Mutational analysis of a nanobody designed against a Leeia hemerythrin domain

The target is a hemerythrin domain-containing protein from Leeia, and the sequence used may be a single domain of it. The binder is a nanobody, numbered sequentially along the chain and not by an antibody scheme.

Target sequence: MSTLAKMHTEDHFACERHLQALIIAADTKQTTDCLRSLDSFRDEFLAHLAMEENSIFNRIVEAMPNTESTIKKLRKAHDEMRVTLDNIAKKMVLQDFANLAELSRDLQRSLQDHANDEEKLFIAVGEVIASHSH

Starting nanobody sequence: EVQLVESGGGLVQPGGSLRLSCAASGYTSPVLKSGWYRQAPGKGREFVAAILGGGLTIYADSVKGRFTISRDNSKNTVYLQMNSLRAEDTAVYYCAAIFGDGSNEQYWGQGTQVTVSS

Backbone model:
């Protein structure tokens, strides 16, 4: 597994831990645990997205311009997940635990699907870069 | 004992501005949520705006772009800047907060009247 793919997997694991904690807190209606988990998830998740968008994605397109359409799709998925996170926060302030939990599970599935797509790209990019370096 | 004290309400003409303040005291745990709710005569209490412990701000659609919530942690005070006020913004405005004290309670202030009238 390339260094890029390994680093990506480790970052996603941290995000998923916080999101799972939020889901558990919402299912048990633990208001303060929901708020703490939401803040922790938001901090980790948005930092992760920004690092990809501001560094990794730009570097991939610069090195391999034919990835531009794939990167555009990945950026769009980031925007959609940000919208879902905003809706999660709205349900939290309304203490709508059922919809909070449902949206958080939706985001968890979206995050997992998105991480798989990113991992495939990062492995392919690593293979191309390694083959040209020899 | 936790106390939330609102100030800054009053009478203002349509299109005017007001700034509400909510001073919090009597707590030792971090603030996890501060927010504003309002209640007009004959209506239920409705969400207006919140700021979470991590700084995320959330607004009701009816006030987005006109109202701004902010926090001054050095003064334990949360503000609501209300611009472009409309008659339908007339209500009693309540400050609310949730603390990391394990109680899961939302604490409330006593409310401050905002009246938007010609």
């Amino acid at each position: 597994m390339s260094t890029l793919a390994k680093m990506h997997t480790e970052d996603h694991f941290a995000c998923e831990r916080h999101l799972q904690a939020l889901i558990i807190a919402a299912d048990t209606k633990q208001t303060t645990d929901c708020l703490r988990s939401l803040d922790s998830f938001r901090d980790e998740f948005l930092a992760h997205l920004a690092m990809e968008e501001n560094s990794i994605f730009n570097r991939i397109v610069e090195a391999m311009p034919n990835t531009e359409s794939t990167i555009k799709k990945l950026r769009k998925a980031h925007d959609e997940m940000r919208v879902t996170l905003d809706n999660i926060a709205k349900k939290m302030v309304l203490q709508d635990f059922a919809n909070l939990a449902e949206l958080s599970r939706d985001l968890q599935r979206s995050l997992q699907d998105h991480a798989n797509d990113e991992e495939k790209l990062f492995i392919a990019v690593g293979e191309v870069i390694a083959s040209h370096s020899h | 004992e936790v106390q939330l004290v609102e100030s800054g309400g009053g009478l203002v003409q349509p299109g005017g501005s007001l700034r509400l303040s909510c001073a919090a005291s009597g707590y030792t745990s971090p603030v996890l949520k501060s927010g504003w709710y309002r209640q007009a005569p004959g209506k239920g209490r409705e969400f207006v705006a919140a700021i979470l412990g991590g700084g995320l701000t959330i607004y009701a659609d009816s006030v987005k772009g006109r109202f701004t919530i902010s926090r001054d942690n050095s003064k334990n005070t949360v503000y609501l800047q209300m611009n472009s006020l409309r008659a339908e913004d007339t209500a009693v405005y309540y400050c609310a907060a949730i603390f990391g004290d394990g109680s899961n309670e939302q604490y409330w202030g006593q409310g401050t009247q905002v009246t938007v009238s010609s």

The site is mostly helical and spans two stretches of the target, Q30 to R42 and A89 to Q95. It combines nonpolar side chains (L35, L38, A89, V93, L94) with polar and charged ones (including T31, T32, R36, D39, R42 and K90). All structures and changes in binding described here are computed, not measured. Each trial is made on the best design so far, called the current lead, and compared with it. Mutations always refer to the nanobody.

With L52D, the predicted association with the target deteriorates sharply. In the starting design, L52 of CDR2 makes only light contact with target L35, L38, D39 and V93, and with aspartate there the complex cannot be modelled with confidence. A negative charge is probably costly among these nonpolar side chains and next to the acidic D39. The starting design remains the current lead.

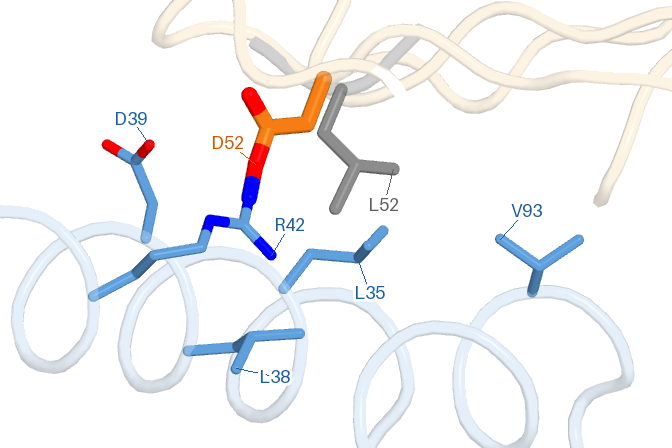
L52D near target L35, L38, D39, R42 and V93, with the old side chain in gray, the new one in orange and target residues in blue. The close-ups each come from a single predicted structure, whose polar contacts are dashed; only those that persist from model to model count as bonds in the text.

Checked in silico, I98S looks like a large downgrade. I98 of CDR3 rests against target L35, whereas the serine variant has no reliable binding pose. Serine is small and polar, so the likely cause is the loss of nonpolar cover for L35. The mutation is dropped.

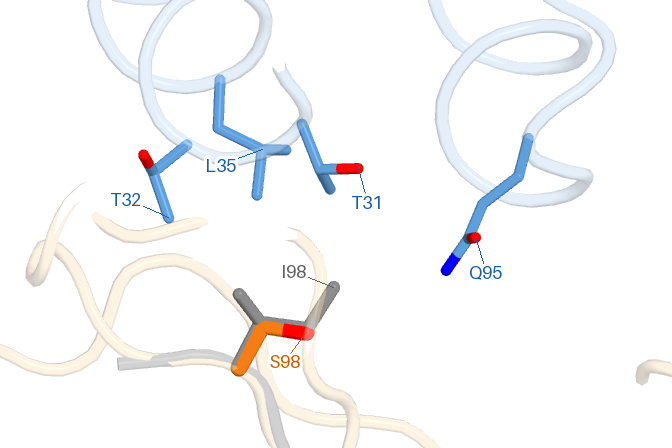
I98S, laid onto the earlier design's pose, with target T31, T32, L35 and Q95.

Where L52T/G54W is made, predicted affinity falls steeply. In CDR2, T52 keeps only a slight contact with target V93. The backbone hydrogen bond from G54 to target D39 disappears, and the tryptophan instead lies across target L35, L38, D39 and R42. Nanobody K33 gains a hydrogen bond to the target V93 backbone, while nanobody L32 loses contact with target R36. The added bulk does not appear to make up for the losses, although the two mutations cannot be judged separately. Neither is kept.

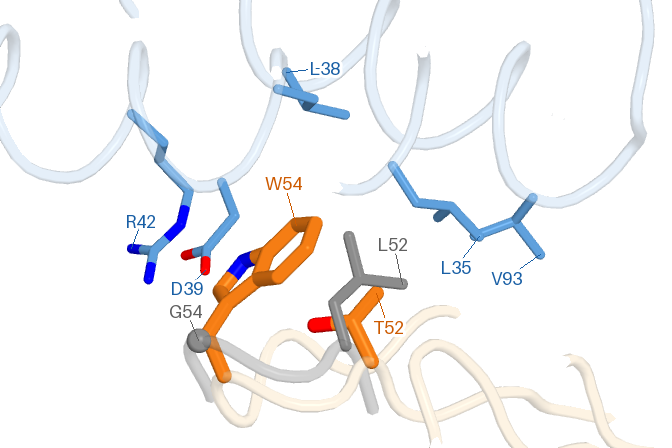
L52T/G54W with target L35, L38, D39, R42 and V93.

For Y59L, the prediction is that binding holds steady. Tyrosine and leucine both only graze target K90, suggesting that this CDR2 side chain contributes little. Elsewhere, the backbone hydrogen bond from nanobody G100 to target R36 is lost at no evident cost. The current lead is unchanged.

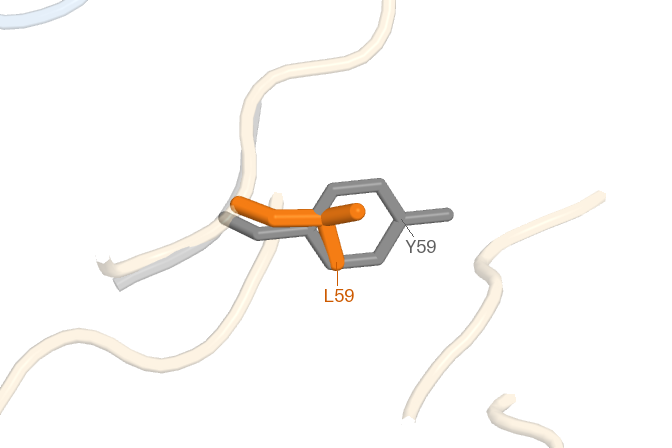
Y59L, with no target residue close enough to be drawn.

When it comes to K33L/I58V, modelled binding gets better. In CDR1, leucine contacts target L35 as lysine did, but without placing a charge beside a nonpolar surface. In CDR2, the smaller valine retains the contacts of isoleucine with target A89, K90 and V93. Nanobody L52 now sits firmly against target L35 and L38, and Q106 of CDR3 gains a hydrogen bond to target Q95. A closer, more nonpolar fit plausibly explains the gain, but neither mutation can be credited alone. This variant becomes the current lead.

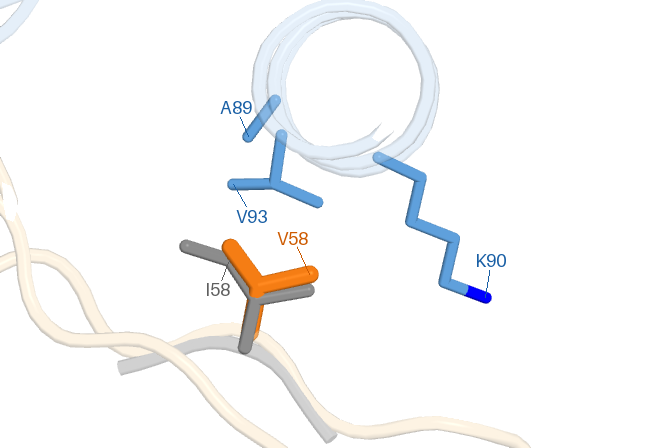
I58V with target A89, K90 and V93.

Mutant L33V/G54R has its predicted binding preserved. Position 33 shifts its contact from target L35 to V93. R54 gives up the glycine's backbone hydrogen bond to target D39, but lies against that residue, hydrogen bonds to its backbone and forms a salt bridge with target D43. Nanobody L32, Y37 and L52 gain contacts with target T31, L94 and M92, respectively. Against this, L32 leaves target R36, F47 leaves target L94, and Y37 loses its hydrogen bond to the target V93 backbone. Gains and losses seem to cancel, and the pair is not adopted.

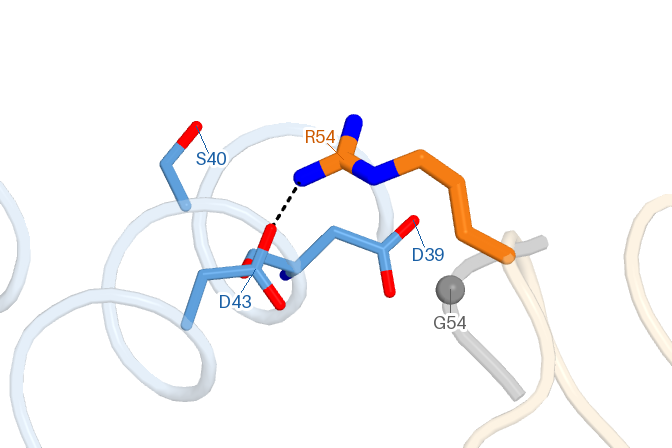
G54R with target D39, S40 and D43.

With L32Q, the modelled association deteriorates. L32 of CDR1 spans target T32, L35 and R36, while glutamine holds on to L35 alone. The backbone hydrogen bond from nanobody G100 to R36 is also lost. The flexible, polar side chain probably covers this helical face less well than leucine, which is retained.

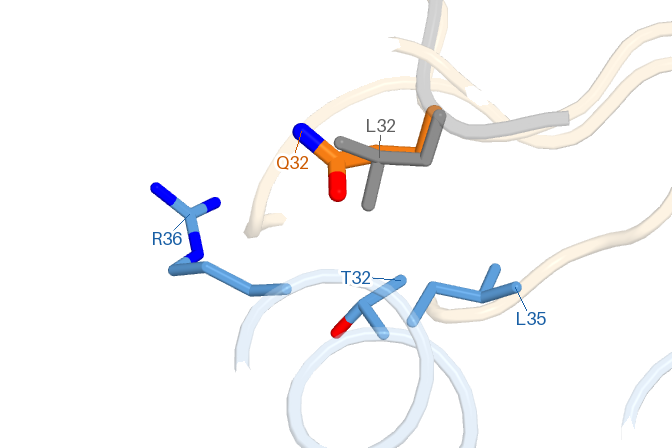
L32Q with target T32, L35 and R36.

G53L/G55T looks, in silico, like a major downgrade. These CDR2 glycines lie at the edge of contact with target D39 and R42, respectively. L53 presses against D39, and T55 has no stable partner. Nanobody L32 loses its contact with target R36, and nanobody L52 its contact with target L38. Glycine permits backbone conformations that other residues disfavor, so one or both mutations may distort the loop. Both are discarded.

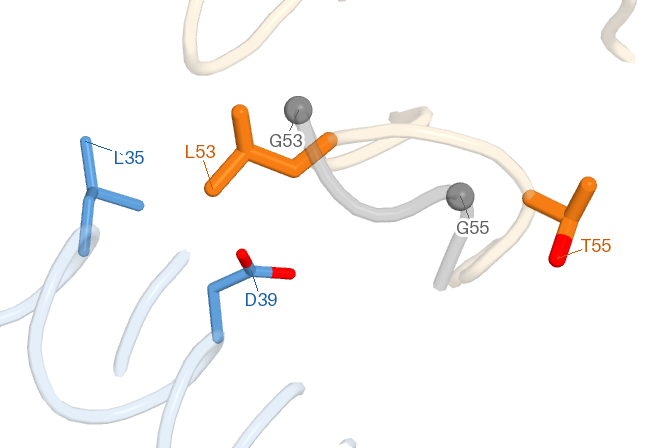
G53L/G55T with target L35 and D39.

Where L56A is made, predicted affinity climbs. In the current lead, L56 of CDR2 contacts target R42 and A89. Alanine keeps only the R42 contact, and nanobody L52 also loses its close contact with target L35. The contacts therefore do not explain the improvement, though a smaller side chain may be easier to accommodate beside the arginine. L56A is carried forward with K33L/I58V as the current lead.

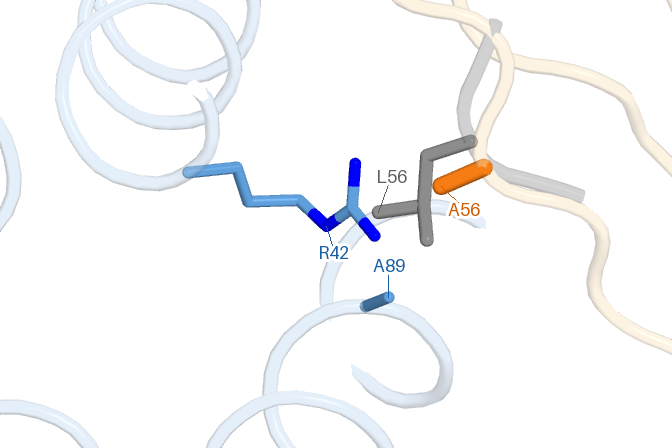
L56A with target R42 and A89.

The computed result for L32Y is that binding holds steady. Tyrosine reaches target T32, L35 and R36, just as leucine does. Together with the glutamine result, this suggests that the position needs a substantial nonpolar surface, which can be aliphatic or aromatic. With no gain, the current lead keeps leucine.

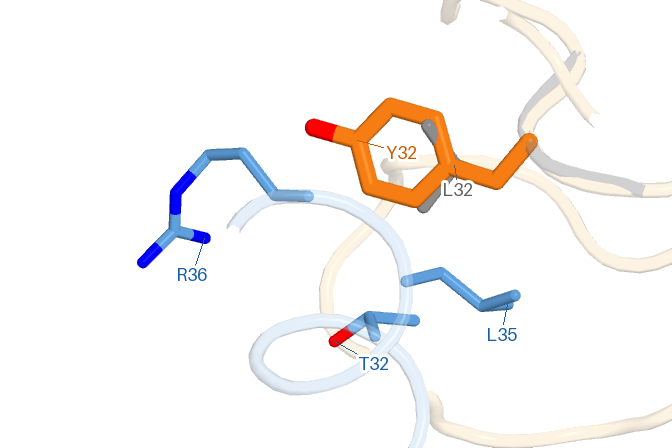
L32Y with target T32, L35 and R36.

As for G53A/G100K, predicted binding gets much worse. A53, like glycine, only brushes target D39. In CDR3, G100 is by now in marginal contact with target R36, and K100 makes a backbone hydrogen bond to it. These contacts do not account for the loss. Strain from replacing either glycine, or repulsion between the lysine and R36, could be responsible. The pair is not kept.

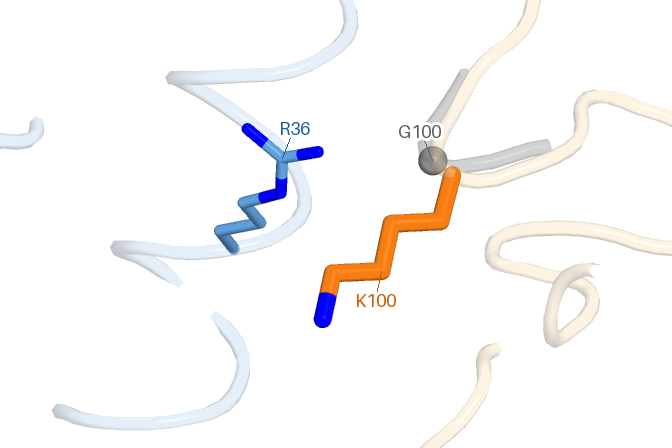
G100K with target R36.

Mutant G54T shows diminished binding in the model. Threonine lies against target D39 and hydrogen bonds to it, but the backbone hydrogen bond made by glycine is gone. Its branched side chain may suit the loop geometry less well. Since R54 was tolerated alongside L33V, glycine is apparently not indispensable, but it stays in the current lead.

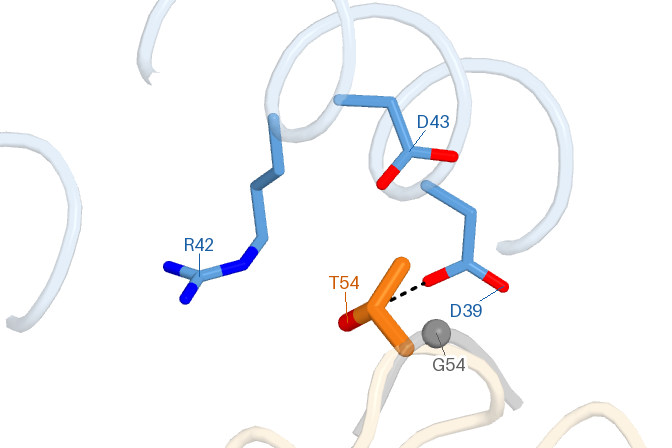
G54T with target D39, R42 and D43.

With I98S/G100D, the association is predicted to deteriorate. D100 forms a salt bridge with target R36, but S98 scarcely reaches target L35, and the hydrogen bond from nanobody Q106 to target Q95 is lost. As with I98S alone, exposing L35 is a likely cost. The drop is smaller this time, but the parent design also differs, so the salt bridge cannot be credited with softening it. Neither mutation is carried forward.

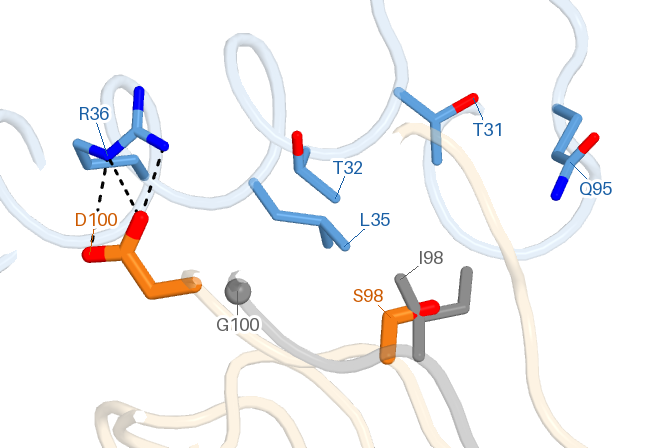
I98S/G100D with target T31, T32, L35, R36 and Q95.

Checked computationally, L52P/G54P looks like a severe downgrade. L52 lies against target L38, whereas P52 makes no lasting contact with the target. P54 touches target D39 but loses the backbone hydrogen bond, consistent with proline having no amide hydrogen to donate. The prolines may also constrain CDR2 unfavorably, and their separate effects are unresolved. The current lead stands.

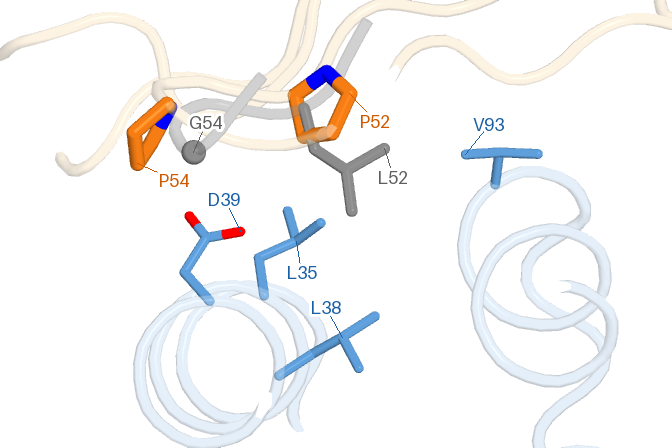
L52P/G54P with target L35, L38, D39 and V93.

Where N104D is made, predicted affinity is preserved. Like asparagine, aspartate at this CDR3 position rests on target T31 and hydrogen bonds to the backbone of T31 and T32 and to the T32 side chain. The two residues have a similar shape and both accept hydrogen bonds, which probably matters more here than charge. The current lead keeps N104.

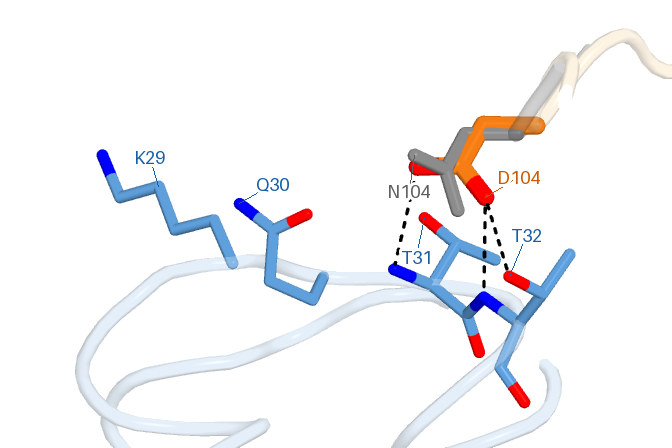
N104D with target K29, Q30, T31 and T32.

Mutant L32Y/G53R has diminished predicted binding. R53 lies against target D39 and forms a salt bridge with it, while Y32 keeps target L35 and R36 but loses T32. Because L32Y alone is neutral on the same parent, the loss probably comes from G53R or from its combination with the tyrosine. The new salt bridge does not offset it, and the pair is dropped.

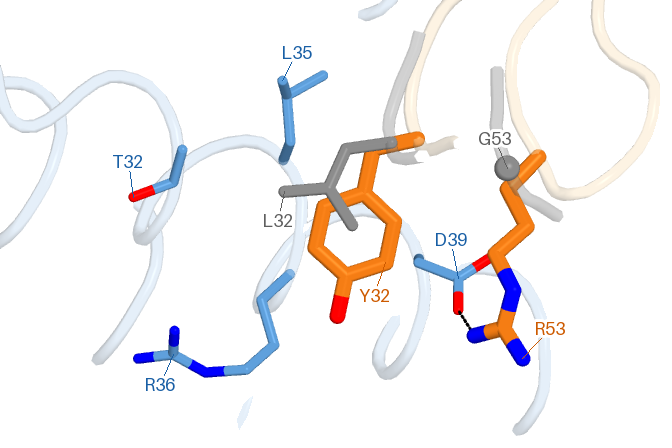
L32Y/G53R with target T32, L35, R36 and D39.

The best design overall is K33L/L56A/I58V, which is predicted to bind far better than the starting nanobody and has a confidently modelled interface.

Final nanobody sequence: EVQLVESGGGLVQPGGSLRLSCAASGYTSPVLLSGWYRQAPGKGREFVAAILGGGATVYADSVKGRFTISRDNSKNTVYLQMNSLRAEDTAVYYCAAIFGDGSNEQYWGQGTQVTVSS

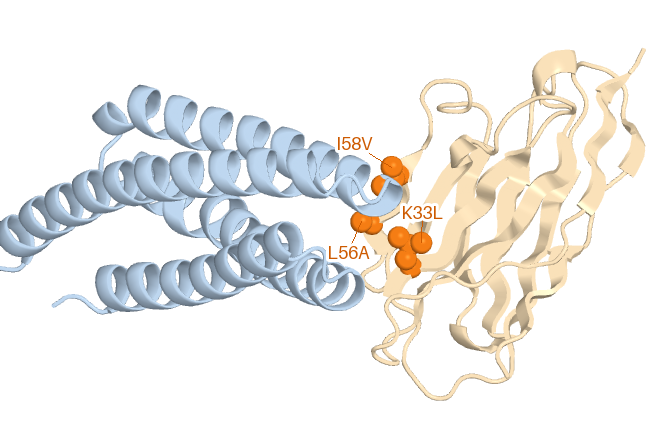
The final complex, with the target in pale blue, the nanobody in pale orange and the side chains that differ from the start as orange spheres.

The predictions favor a binder that covers the nonpolar patch around target L35, L38, V93 and L94. Nanobody L32, L33 and I98 surround L35, and L52 meets L38. L33, A50, V58 and the framework residue F47 cover V93, with F47 also reaching L94. Position 32 accepts leucine or tyrosine, while every variant that replaces L52 or I98 fares worse. Compact side chains suit positions 56 and 58, with alanine beside target R42 and valine against A89, K90 and V93, although valine was tested only together with K33L.

Around this patch, the favored design makes hydrogen bonds from Y37 to the target V93 backbone, from the G54 backbone to target D39, from Q106 to target Q95, and from position 104, where asparagine or aspartate serves, to target T31 and T32. Framework K64 lies close to the like charge of target K90, an untested possible liability. The predictions argue against aspartate at 52, serine at 98 and glutamine at 32. They also favor keeping the CDR2 glycines, especially G53, whose replacements all come in pairs and all accompany a loss. None of the variants that add a salt bridge to target R36, D39 or D43 improves predicted binding, so nonpolar fit and loop shape appear to deserve priority over added charge.